A tyrosine, set in a loop between a glycine and an aspartate, was the most distinctive residue of our site on phage tail protein E from Cloacibacillus. Nearby lay hydrophobic side chains from loops and helices, edged by charged residues. The binder was an antibody Fv.

The target sequence: MNGEKIIKLAEPVTVGSKTVTELRIRPLKAKHLRGIKIGYDGIEMDALLDLASKITGELPTVIDELSPEDLKALGVAVSDFLPFGAIMGGKQPSAT

The starting binder: VH: EVQLQQSGPELEKPGASVKISCMASGYMLLGVYINWVKQSNGKSLEWIGNIHLQDGRTRYNQKFKDKATLTVDKSSSTAYMQLKSLTSEDSAVYYCAREILLFGLYLGMDYWGQGTSVTVSS VL: DIVMTQSPATLSVTPGDRVSLSCRASQSIGIDLHWYQQKSHESPRLLIKYNLPTNIPSRFSGSGSGSDFTLSINSVEPEDVGVYYCQNDNKSPSTFGSGTKLEIK

Here is the predicted structure of the unmutated complex.
């Protein structure tokens, strides 16, 4: 499955002359996870901000202007690509 | 695969206590919560509270704070809910359900136990 | 507590119909709403989280923001019979609607 997801922004972002009305989210690759820390609270919001530019291809300045609700939608969409089978505080991971 | 196995049906007298178990198997990410949900008359759903499987921190629906106590045994990945001072109004099916926390977001209850029927005789 | 009001209470349909199930919150909850399906004698199943589908048939979709939300089924199948619940996950306590029963006439 190609797995690409599209999030239509409730509040479009304008940076300079560019207006972004949607985010196109590609499946995660190992390079995107470099430096991501996982703790008892899972993965923190700061990690989402770091990932977002890499997996959407949008500049950090666009990501920094997302509304809170659009950032939530982004986080939910990204979560579907994460391997919940990873062994980071529990049992043997399942294939995804 | 993630599975949540609950303890079997309970028949109790008014005033008694019951402790329901919920054993999680398969995979457990850090950031895993076990929620408890009461279903009355096969229809009404009420959130009781949740517990973090690794560190035991809890959140309770205020309605249930004097009725239910949530605990966890992280070595066995088992969550428990104790119901005290049972009345006929506590007769219901009780579910445990997993919920992942990522990016500060609770992602919905994606795996549910089979339910535990509690019947309190008058 | 946030009250979640679902309508209709029962929806009788013919296979192939497009249907919409309504869920209204007593105050704004942004997009913090989930939908569950419960078939007879089964545990609930998460269908939609934050208006986004899980691993479910593509005929299901969620929409809405603020206080008014809709679960849509664009072509109902016999296997879709069950009760559908919405859940507020914006503020504690998390609360559920009373459910919409979907049945085949």
């Amino acid at each position: 499955m190609n797995g690409e997801k599209i999030i239509k922004l409730a509040e479009p972002v304008t940076v300079g002359s560019k207006t972004v009305t949607e985010l196109r989210i590609r499946p995660l690759k190992a390079k995107h996870l470099r430096g991501i820390k996982i703790g008892y609270d899972g993965i923190e919001m700061d990690a989402l901000l770091d990932l977002a530019s890499k997996i959407t291809g949008e500049l950090p300045t666009v990501i920094d202007e997302l509304s809170p609700e659009d950032l939530k939608a982004l986080g939910v969409a990204v979560s579907d690509f994460l391997p919940f089978g990873a062994i980071m505080g529990g049992k043997q991971p399942s294939a995804t | 695969e993630v599975q949540l196995q609950q303890s079997g049906p309970e028949l109790e007298k008014p005033g008694a206590s019951v402790k329901i178990s919920c054993m999680a198997s398969g995979y457990m990410l850090l950031g895993v919560y076990i929620n408890w949900v009461k279903q009355s008359n096969g229809k009404s759903l009420e959130w009781i509270g949740n517990i973090h499987l690794q560190d035991g921190r809890t959140r309770y629906n205020q309605k249930f704070k004097d009725k239910a106590t949530l605990t966890v045994d992280k070595s066995s990945s088992t969550a428990y809910m104790q119901l005290k001072s049972l009345t006929s109004e506590d007769s219901a099916v009780y579910y445990c359900a997993r919920e992942i926390l990522l990016f500060g977001l609770y992602l919905g209850m994606d795996y549910w136990g089979q339910g535990t029927s509690v019947t309190v005789s008058s | 507590d946030i009250v979640m009001t679902q309508s209709p209470a029962t929806l009788s349909v013919t296979p192939g119909d497009r249907v919409s199930l309504s869920c209204r919150a007593s105050q704004s909850i942004g997009i913090d709403l989930h939908w569950y399906q419960q078939k007879s004698h089964e545990s609930p199943r998460l269908l939609i989280k934050y208006n986004l589908p899980t691993n479910i048939p593509s005929r299901f979709s969620g929409s809405g923001s603020g206080s008014d939300f809709t679960l849509s089924i664009n072509s109902v199948e016999p296997e879709d019979v069950g009760v559908y619940y919405c859940q507020n996950d914006n503020k504690s306590p998390s609360t559920f609607g009373s459910g919409t029963k979907l049945e085949i006439k």

All the structures and binding changes here were calculated by a model judging predicted interfaces, and none was measured. Numbering runs sequentially along each chain, with H: marking the heavy chain, L: the light chain, and no prefix the target. A script chose the mutations, applying them to the best design so far, which we will call the incumbent.

We began with H:L29F in CDR-H1, where leucine rested against Phe84. The predicted effect was positive, making this the incumbent. Phenylalanine kept Phe84 and reached Ile38 and Gly42, probably because its broad, nonpolar ring bridged the two target loops. A hydrogen bond to the Tyr40 backbone also passed from H:Gly31 to H:Arg57.

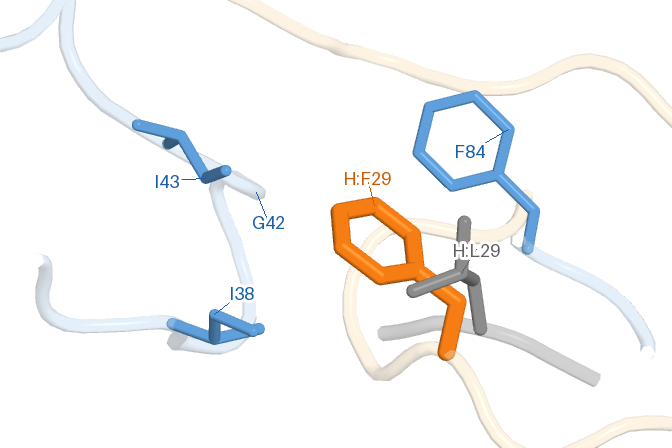
H:L29F beside Ile38, Gly42, Ile43 and Phe84, with the old side chain gray, the new one orange and the target blue. Each close-up shows one of several predicted models, with close polar atoms joined by dashes; the description keeps to bonds found in a majority of the models.

Next came H:G104D, at a CDR-H3 glycine that grazed Ile43. The predicted effect was negative. Aspartate only brushed Ile43, Glu44 and Met45, and these faint contacts offered no clear explanation.

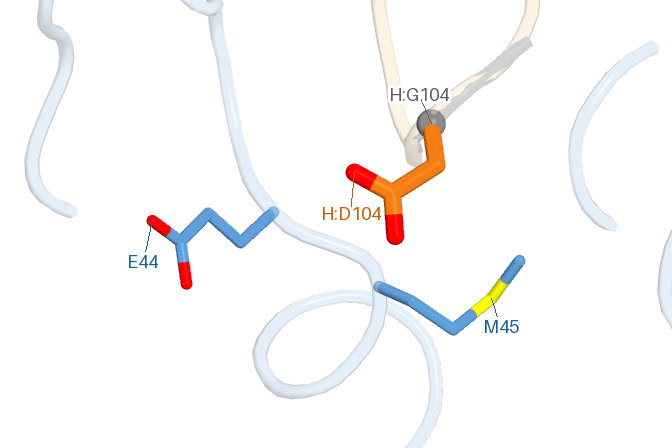
H:G104D near Glu44 and Met45.

H:L102W and H:F103L changed the middle of CDR-H3. H:Leu102 lay against Ile43, Ser79, Leu82 and Phe84, while H:Phe103 made a backbone hydrogen bond with Ile43 and nestled among Ile43, Met45, Leu48, Gly75 and Val78. Together they had a negative predicted effect. The pose shifted, and although tryptophan reached across to the Tyr40 loop, the new leucine kept only Ile43 and Gly75. The extra contacts apparently did not repay an underfilled pocket.

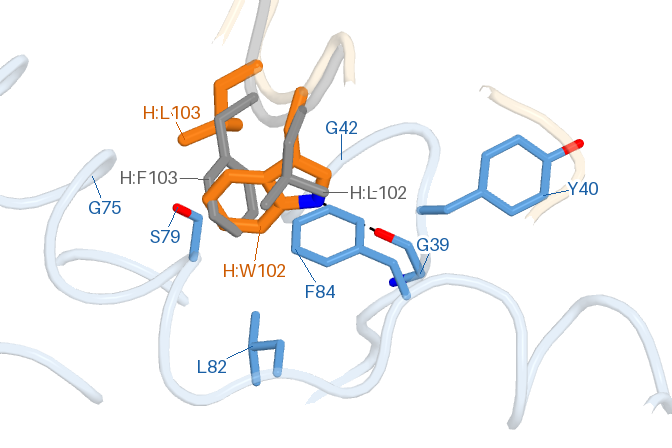
H:L102W and H:F103L near Gly39, Tyr40, Gly42, Ser79 and Phe84, with the old binder laid onto the new pose.

H:F103L was then made alone, at that same pocket. The predicted effect was strongly negative, and the model found no reliable binding arrangement. Leucine is hydrophobic too, so the pocket probably needed the ring's size and shape.

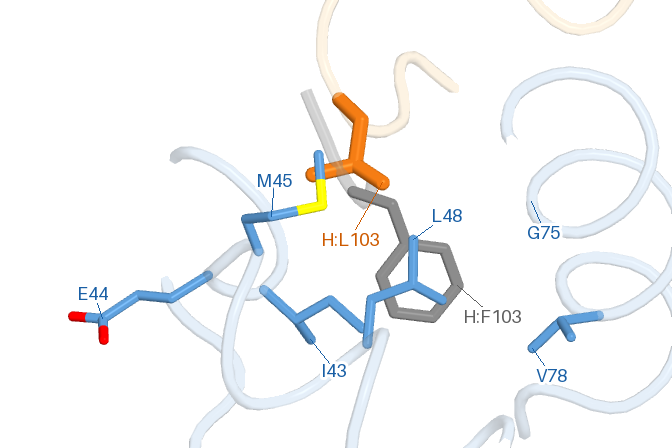
H:F103L with Ile43, Met45, Leu48, Gly75 and Val78.

Another design paired H:I100V, in CDR-H3 against Phe84, with L:I31R, in CDR-L1 against Glu69 and Lys72. Its predicted effect was negative. Valine still met Phe84, but arginine touched only Glu69, without a salt bridge, and L:Ser65 lost its hydrogen bond to that glutamate. A positive charge may have sat poorly beside Lys72, though neither mutation was isolated.

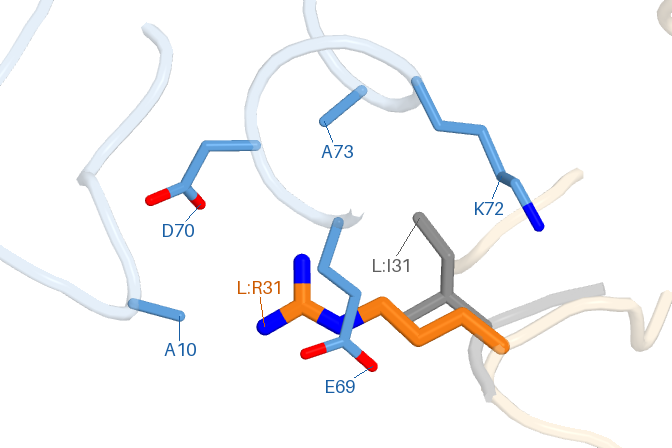
L:I31R near Glu69, Asp70, Lys72 and Ala73.

H:F103I, H:L105R and L:D32Y replaced the pocket ring, a leucine lying along Lys72, and that lysine's salt-bridge partner. The model predicted a large negative effect and could not place the binder with confidence. Losing the ring might have sufficed, but Lys72 also lost an opposite charge and was offered a like one.

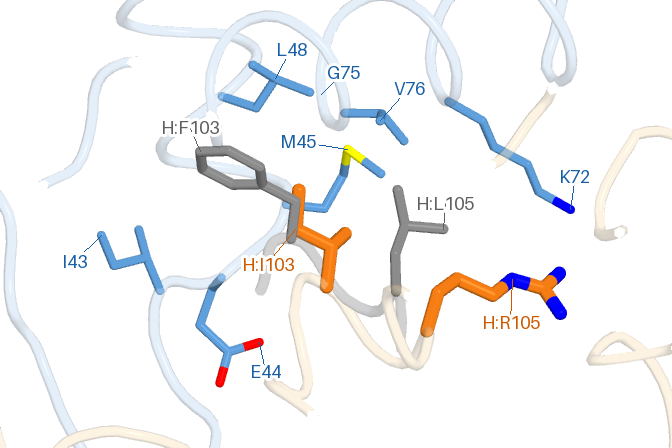
H:F103I and H:L105R near Ile43, Met45, Leu48 and Lys72, laid onto the incumbent's pose.

In CDR-H2, H:R57H replaced an arginine that formed a salt bridge with Asp41 and bonded to the Tyr40 backbone. Here the predicted effect was negative. Histidine made no lasting contact, presumably being too short and too weakly charged to do either job.

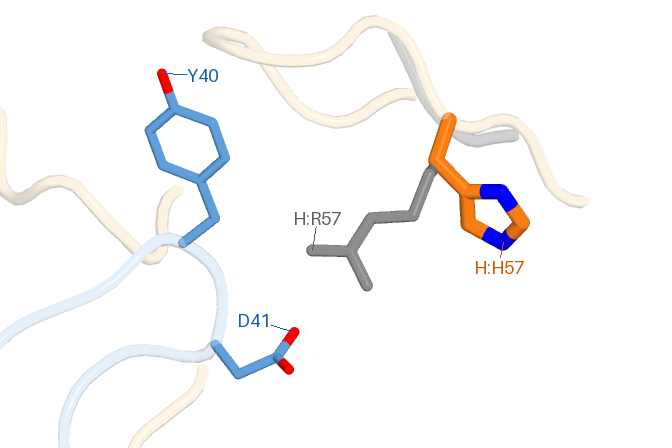
H:R57H beside Tyr40 and Asp41.

H:L30I, H:L102I, H:L105K and H:L107R then arrived together. The original leucines touched, respectively, Ile38 through Tyr40, the patch around Leu82 and Phe84, Lys72, and, faintly, Val76 and Ser79. The predicted effect was heavily negative, with no dependable pose. Altered branching and new charges could both have spoiled the packing, but the blame could not be divided.

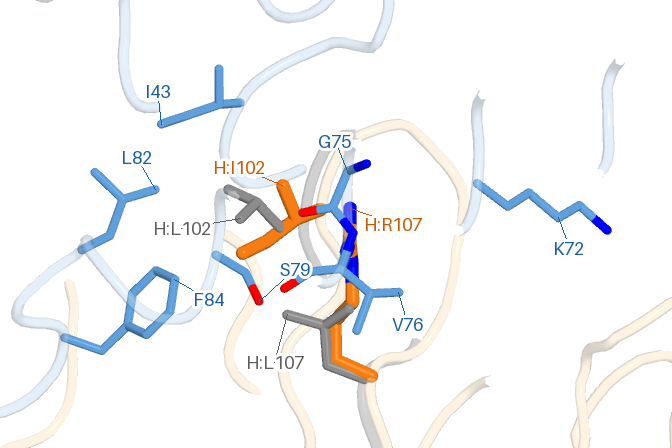
H:L102I and H:L107R near Ile43, Val76, Ser79, Leu82 and Phe84, laid onto the incumbent's pose.

Back in CDR-H1, H:F29Y and H:L30P changed the ring between Ile38, Gly42 and Phe84, and the leucine along Ile38, Gly39 and Tyr40. With a positive predicted effect, the pair became the incumbent. Tyrosine kept the ring's contacts, added Ile43 and hydrogen-bonded to its backbone. Proline preserved the leucine's contacts and may have stiffened the loop, so either could have helped.

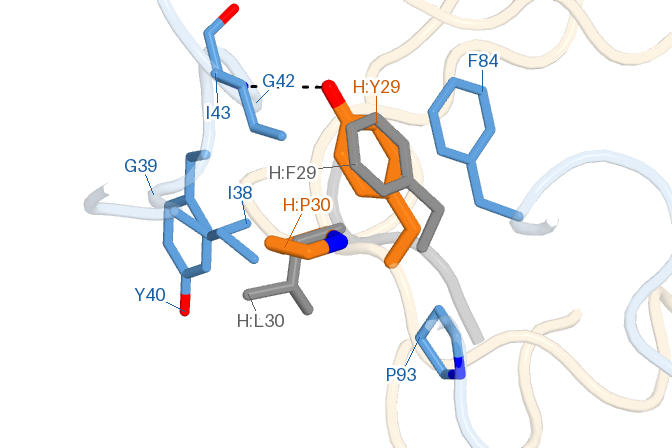
H:F29Y and H:L30P with Ile38, Gly39, Tyr40, Gly42, Ile43 and Phe84.

H:R98M, at a residue skimming Phe84 and Gly85, was combined with H:F103E in the pocket. Their predicted effect was sharply negative. Methionine made no stable contact, and in a shifted pose glutamate lay against Glu44, with its backbone bonded to Asp41. A carboxylate was probably too costly to bury among the pocket's nonpolar side chains.

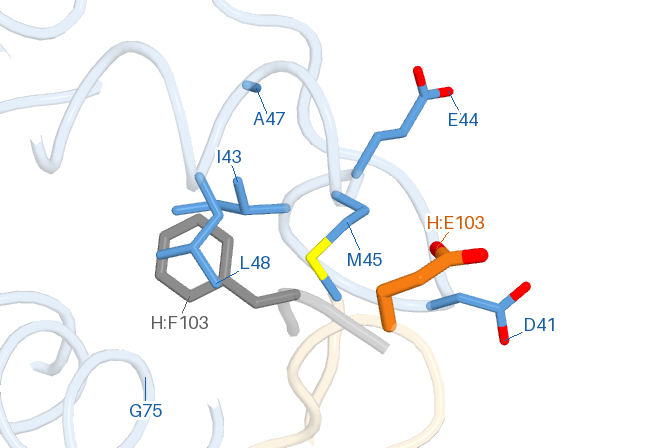
H:F103E with Asp41, Ile43, Glu44, Met45 and Leu48.

H:G104D returned, accompanied by H:Y106L and L:L52R. The glycine had brushed Ile43 and Met45, the tyrosine had no regular partner, and the CDR-L2 leucine touched Val76. This time the predicted effect was positive, and all three were carried forward. Aspartate rested on Met45 and bonded to its backbone, arginine covered Val76 and Ala77, and H:Leu106 stayed out of contact. The added contacts may have outweighed the like charges now near Glu44 and Lys5. Since H:G104D alone had been unfavorable on an earlier incumbent, it earned no individual credit.

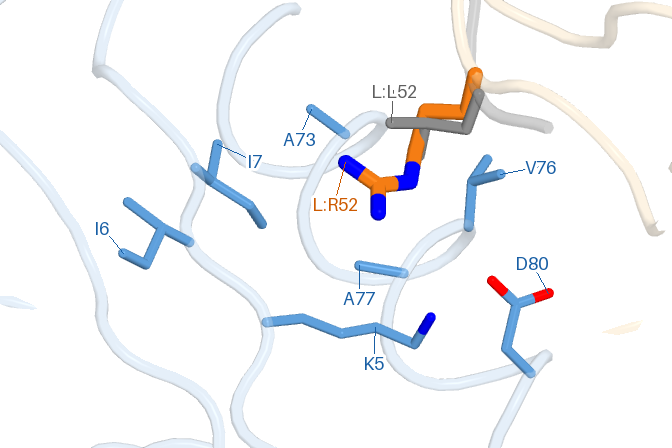
L:L52R near Lys5, Ile7, Val76 and Ala77.

H:M28E replaced a CDR-H1 methionine that leaned on Met88. The predicted effect was neutral, so the incumbent stayed. Glutamate merely skimmed Gly90 and Lys91, suggesting that the methionine contact had counted for little.

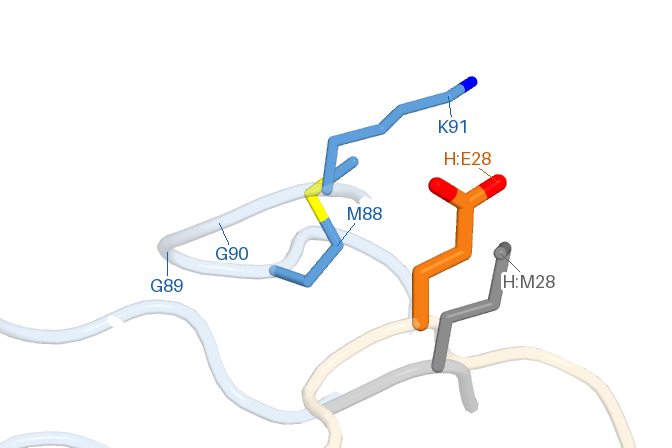
H:M28E near Met88, Gly89, Gly90 and Lys91.

H:R57G and H:L101N altered two partners of Asp41, the salt-bridging arginine and a leucine packed against it. The predicted effect came out negative. Asparagine bonded to the Asp41 backbone, but glycine made no steady contact, and H:Phe103 lost Leu82. As with histidine, the missing arginine interactions were a likely cost.

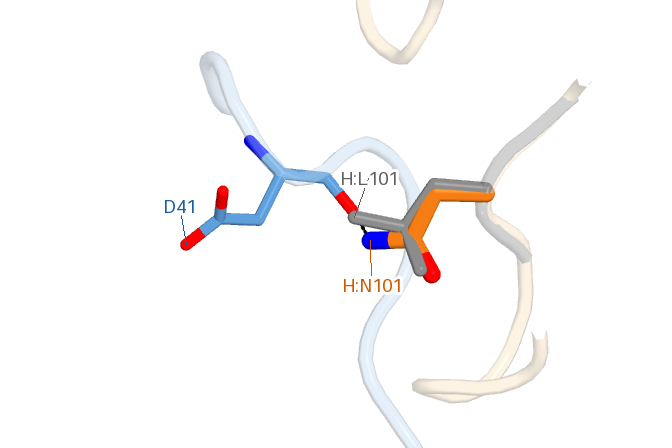
H:L101N beside Asp41.

Then came H:Y27Q, H:M28E, H:Q54F and L:P93S. H:Met28 touched Met88 and H:Gln54 touched Tyr40, while the other two had no consistent contact. The combination had a positive predicted effect and took over as incumbent. Glutamate lay on Gly85 and Gly89, phenylalanine met Tyr40, H:Gln27 and L:Ser93 remained clear of the target, and H:Asp104 lost its hydrogen bond. Packing ring against ring was a plausible gain, though never tested alone.

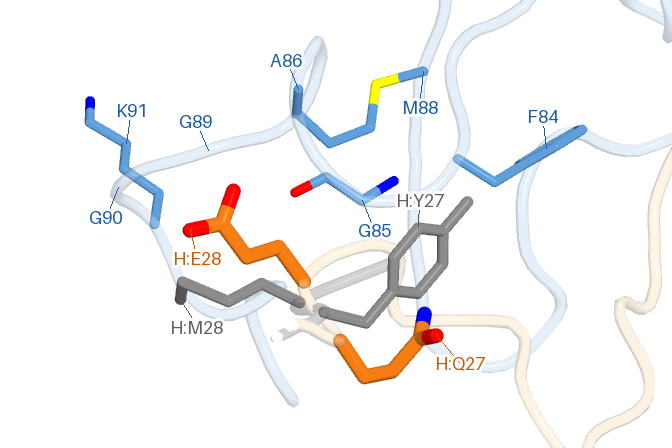
H:M28E and H:Y27Q near Phe84, Gly85, Met88 and Gly89.

H:H52L, H:D55L and H:L105V changed two CDR-H2 residues against Tyr40, the histidine also bonding to its backbone, along with the leucine on Lys72. For this trio the predicted effect was negative. H:Leu55 and H:Val105 kept their partners, but H:Leu52 touched Asp41 instead, and both H:His52 and H:Arg57's bonds to Tyr40 were gone. That backbone seemed to need polar partners.

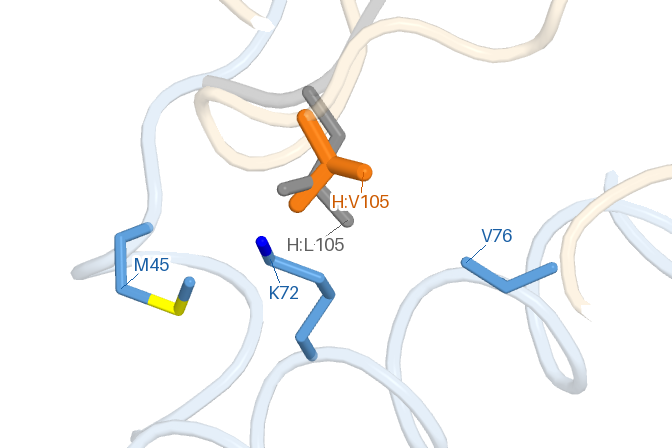
H:L105V near Met45, Lys72 and Val76.

H:Y29H and H:H52I replaced the residues bonding to the backbones of Ile43 and Tyr40, respectively. A large negative effect was predicted. H:His29 kept Ile38 and Phe84 and gained Met88, but lost Gly42 and Ile43, while isoleucine scarcely reached Tyr40 and Asp41. H:Arg57 also lost its backbone bond, so the loop had probably been loosened at several points.

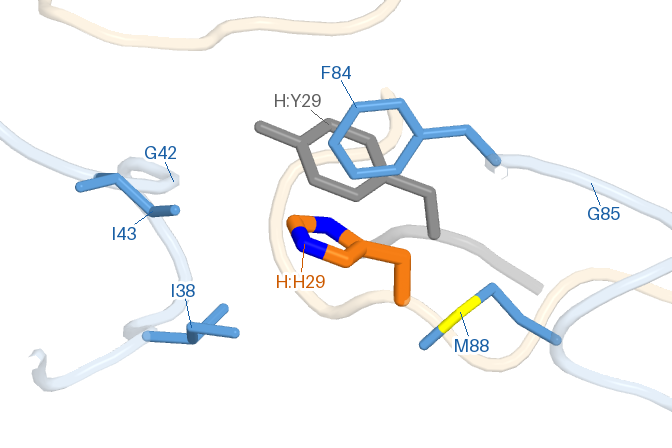
H:Y29H with Ile38, Gly42, Ile43, Phe84 and Met88.

H:F54Y and L:Y50Q changed the rings resting on Tyr40 and Val76. The predicted effect proved negative. Both contacts survived, H:Tyr54 added Gln92, and L:Lys49 gained bonds to Ser79 and Asp80, so the contacts did not explain the decline. Glutamine may simply have covered Val76 less well.

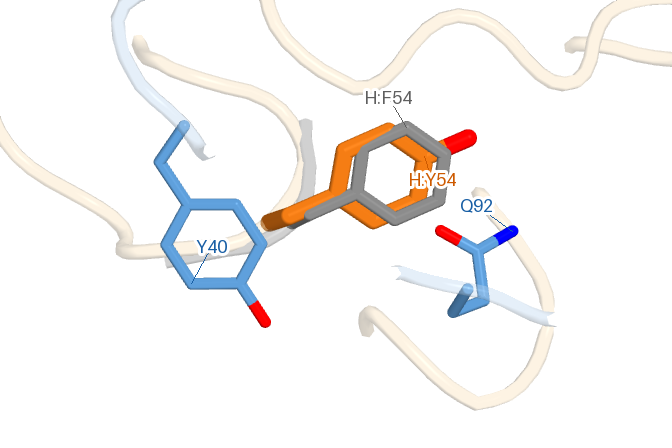
H:F54Y beside Tyr40 and Gln92.

H:Y29R, H:H52L, H:F103L and H:L105K replaced the tyrosine bridging the loops, the histidine at Tyr40, the pocket ring and the leucine on Lys72. The predicted effect was strongly negative, and no trustworthy pose emerged. H:F103L alone had done as much before, so this said little about the others.

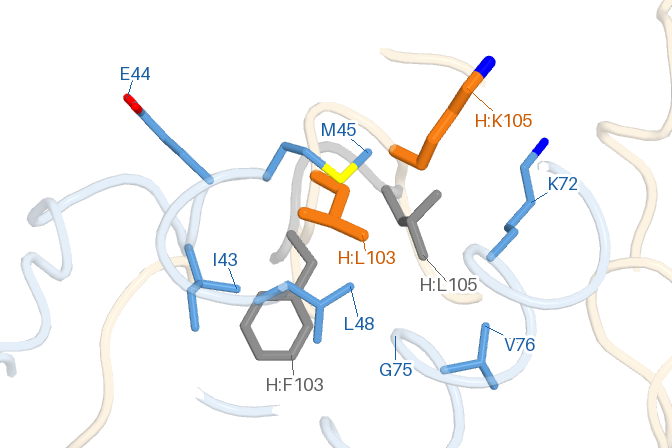
H:F103L and H:L105K near Ile43, Met45, Leu48 and Lys72.

The best design overall was therefore the incumbent that introduced H:Phe54. Relative to the start, it carried H:Y27Q, H:M28E, H:L29Y, H:L30P, H:Q54F, H:G104D, H:Y106L, L:L52R and L:P93S. Their combined predicted effect was strongly positive, and the model was confident of the interface.

Its sequence: VH: EVQLQQSGPELEKPGASVKISCMASGQEYPGVYINWVKQSNGKSLEWIGNIHLFDGRTRYNQKFKDKATLTVDKSSSTAYMQLKSLTSEDSAVYYCAREILLFDLLLGMDYWGQGTSVTVSS VL: DIVMTQSPATLSVTPGDRVSLSCRASQSIGIDLHWYQQKSHESPRLLIKYNRPTNIPSRFSGSGSGSDFTLSINSVEPEDVGVYYCQNDNKSSSTFGSGTKLEIK

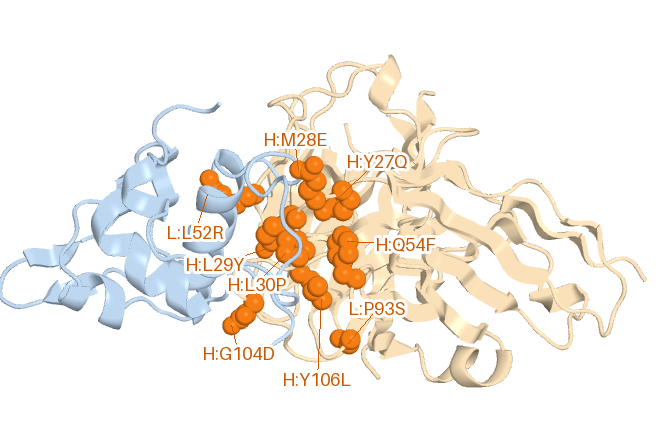
The final complex, with the target pale blue, the binder pale orange and side chains that differ from the start as orange spheres.

So what did this target want? Above all, the predictions favored H:Phe103 in the pocket formed by Ile43, Met45, Leu48 and Val78, with H:Leu102 alongside on Leu82 and Phe84. They favored a large ring between Ile38 and Phe84, best seen as H:Tyr29 paired with H:Pro30. Around Tyr40 and Asp41, they favored the hydrogen bonds of H:His52 and H:Arg57, the arginine's salt bridge and, less certainly, the ring of H:Phe54. On the helix, the best design retained H:Leu105, L:Ile31 and L:Asp32 around Lys72, and L:Tyr50 on Val76, though these were only varied in combination.

The things to avoid, by these predictions, were a smaller or charged residue in the phenylalanine pocket, the loss of polar partners for the Tyr40 loop and, more tentatively, added positive charge beside Lys72.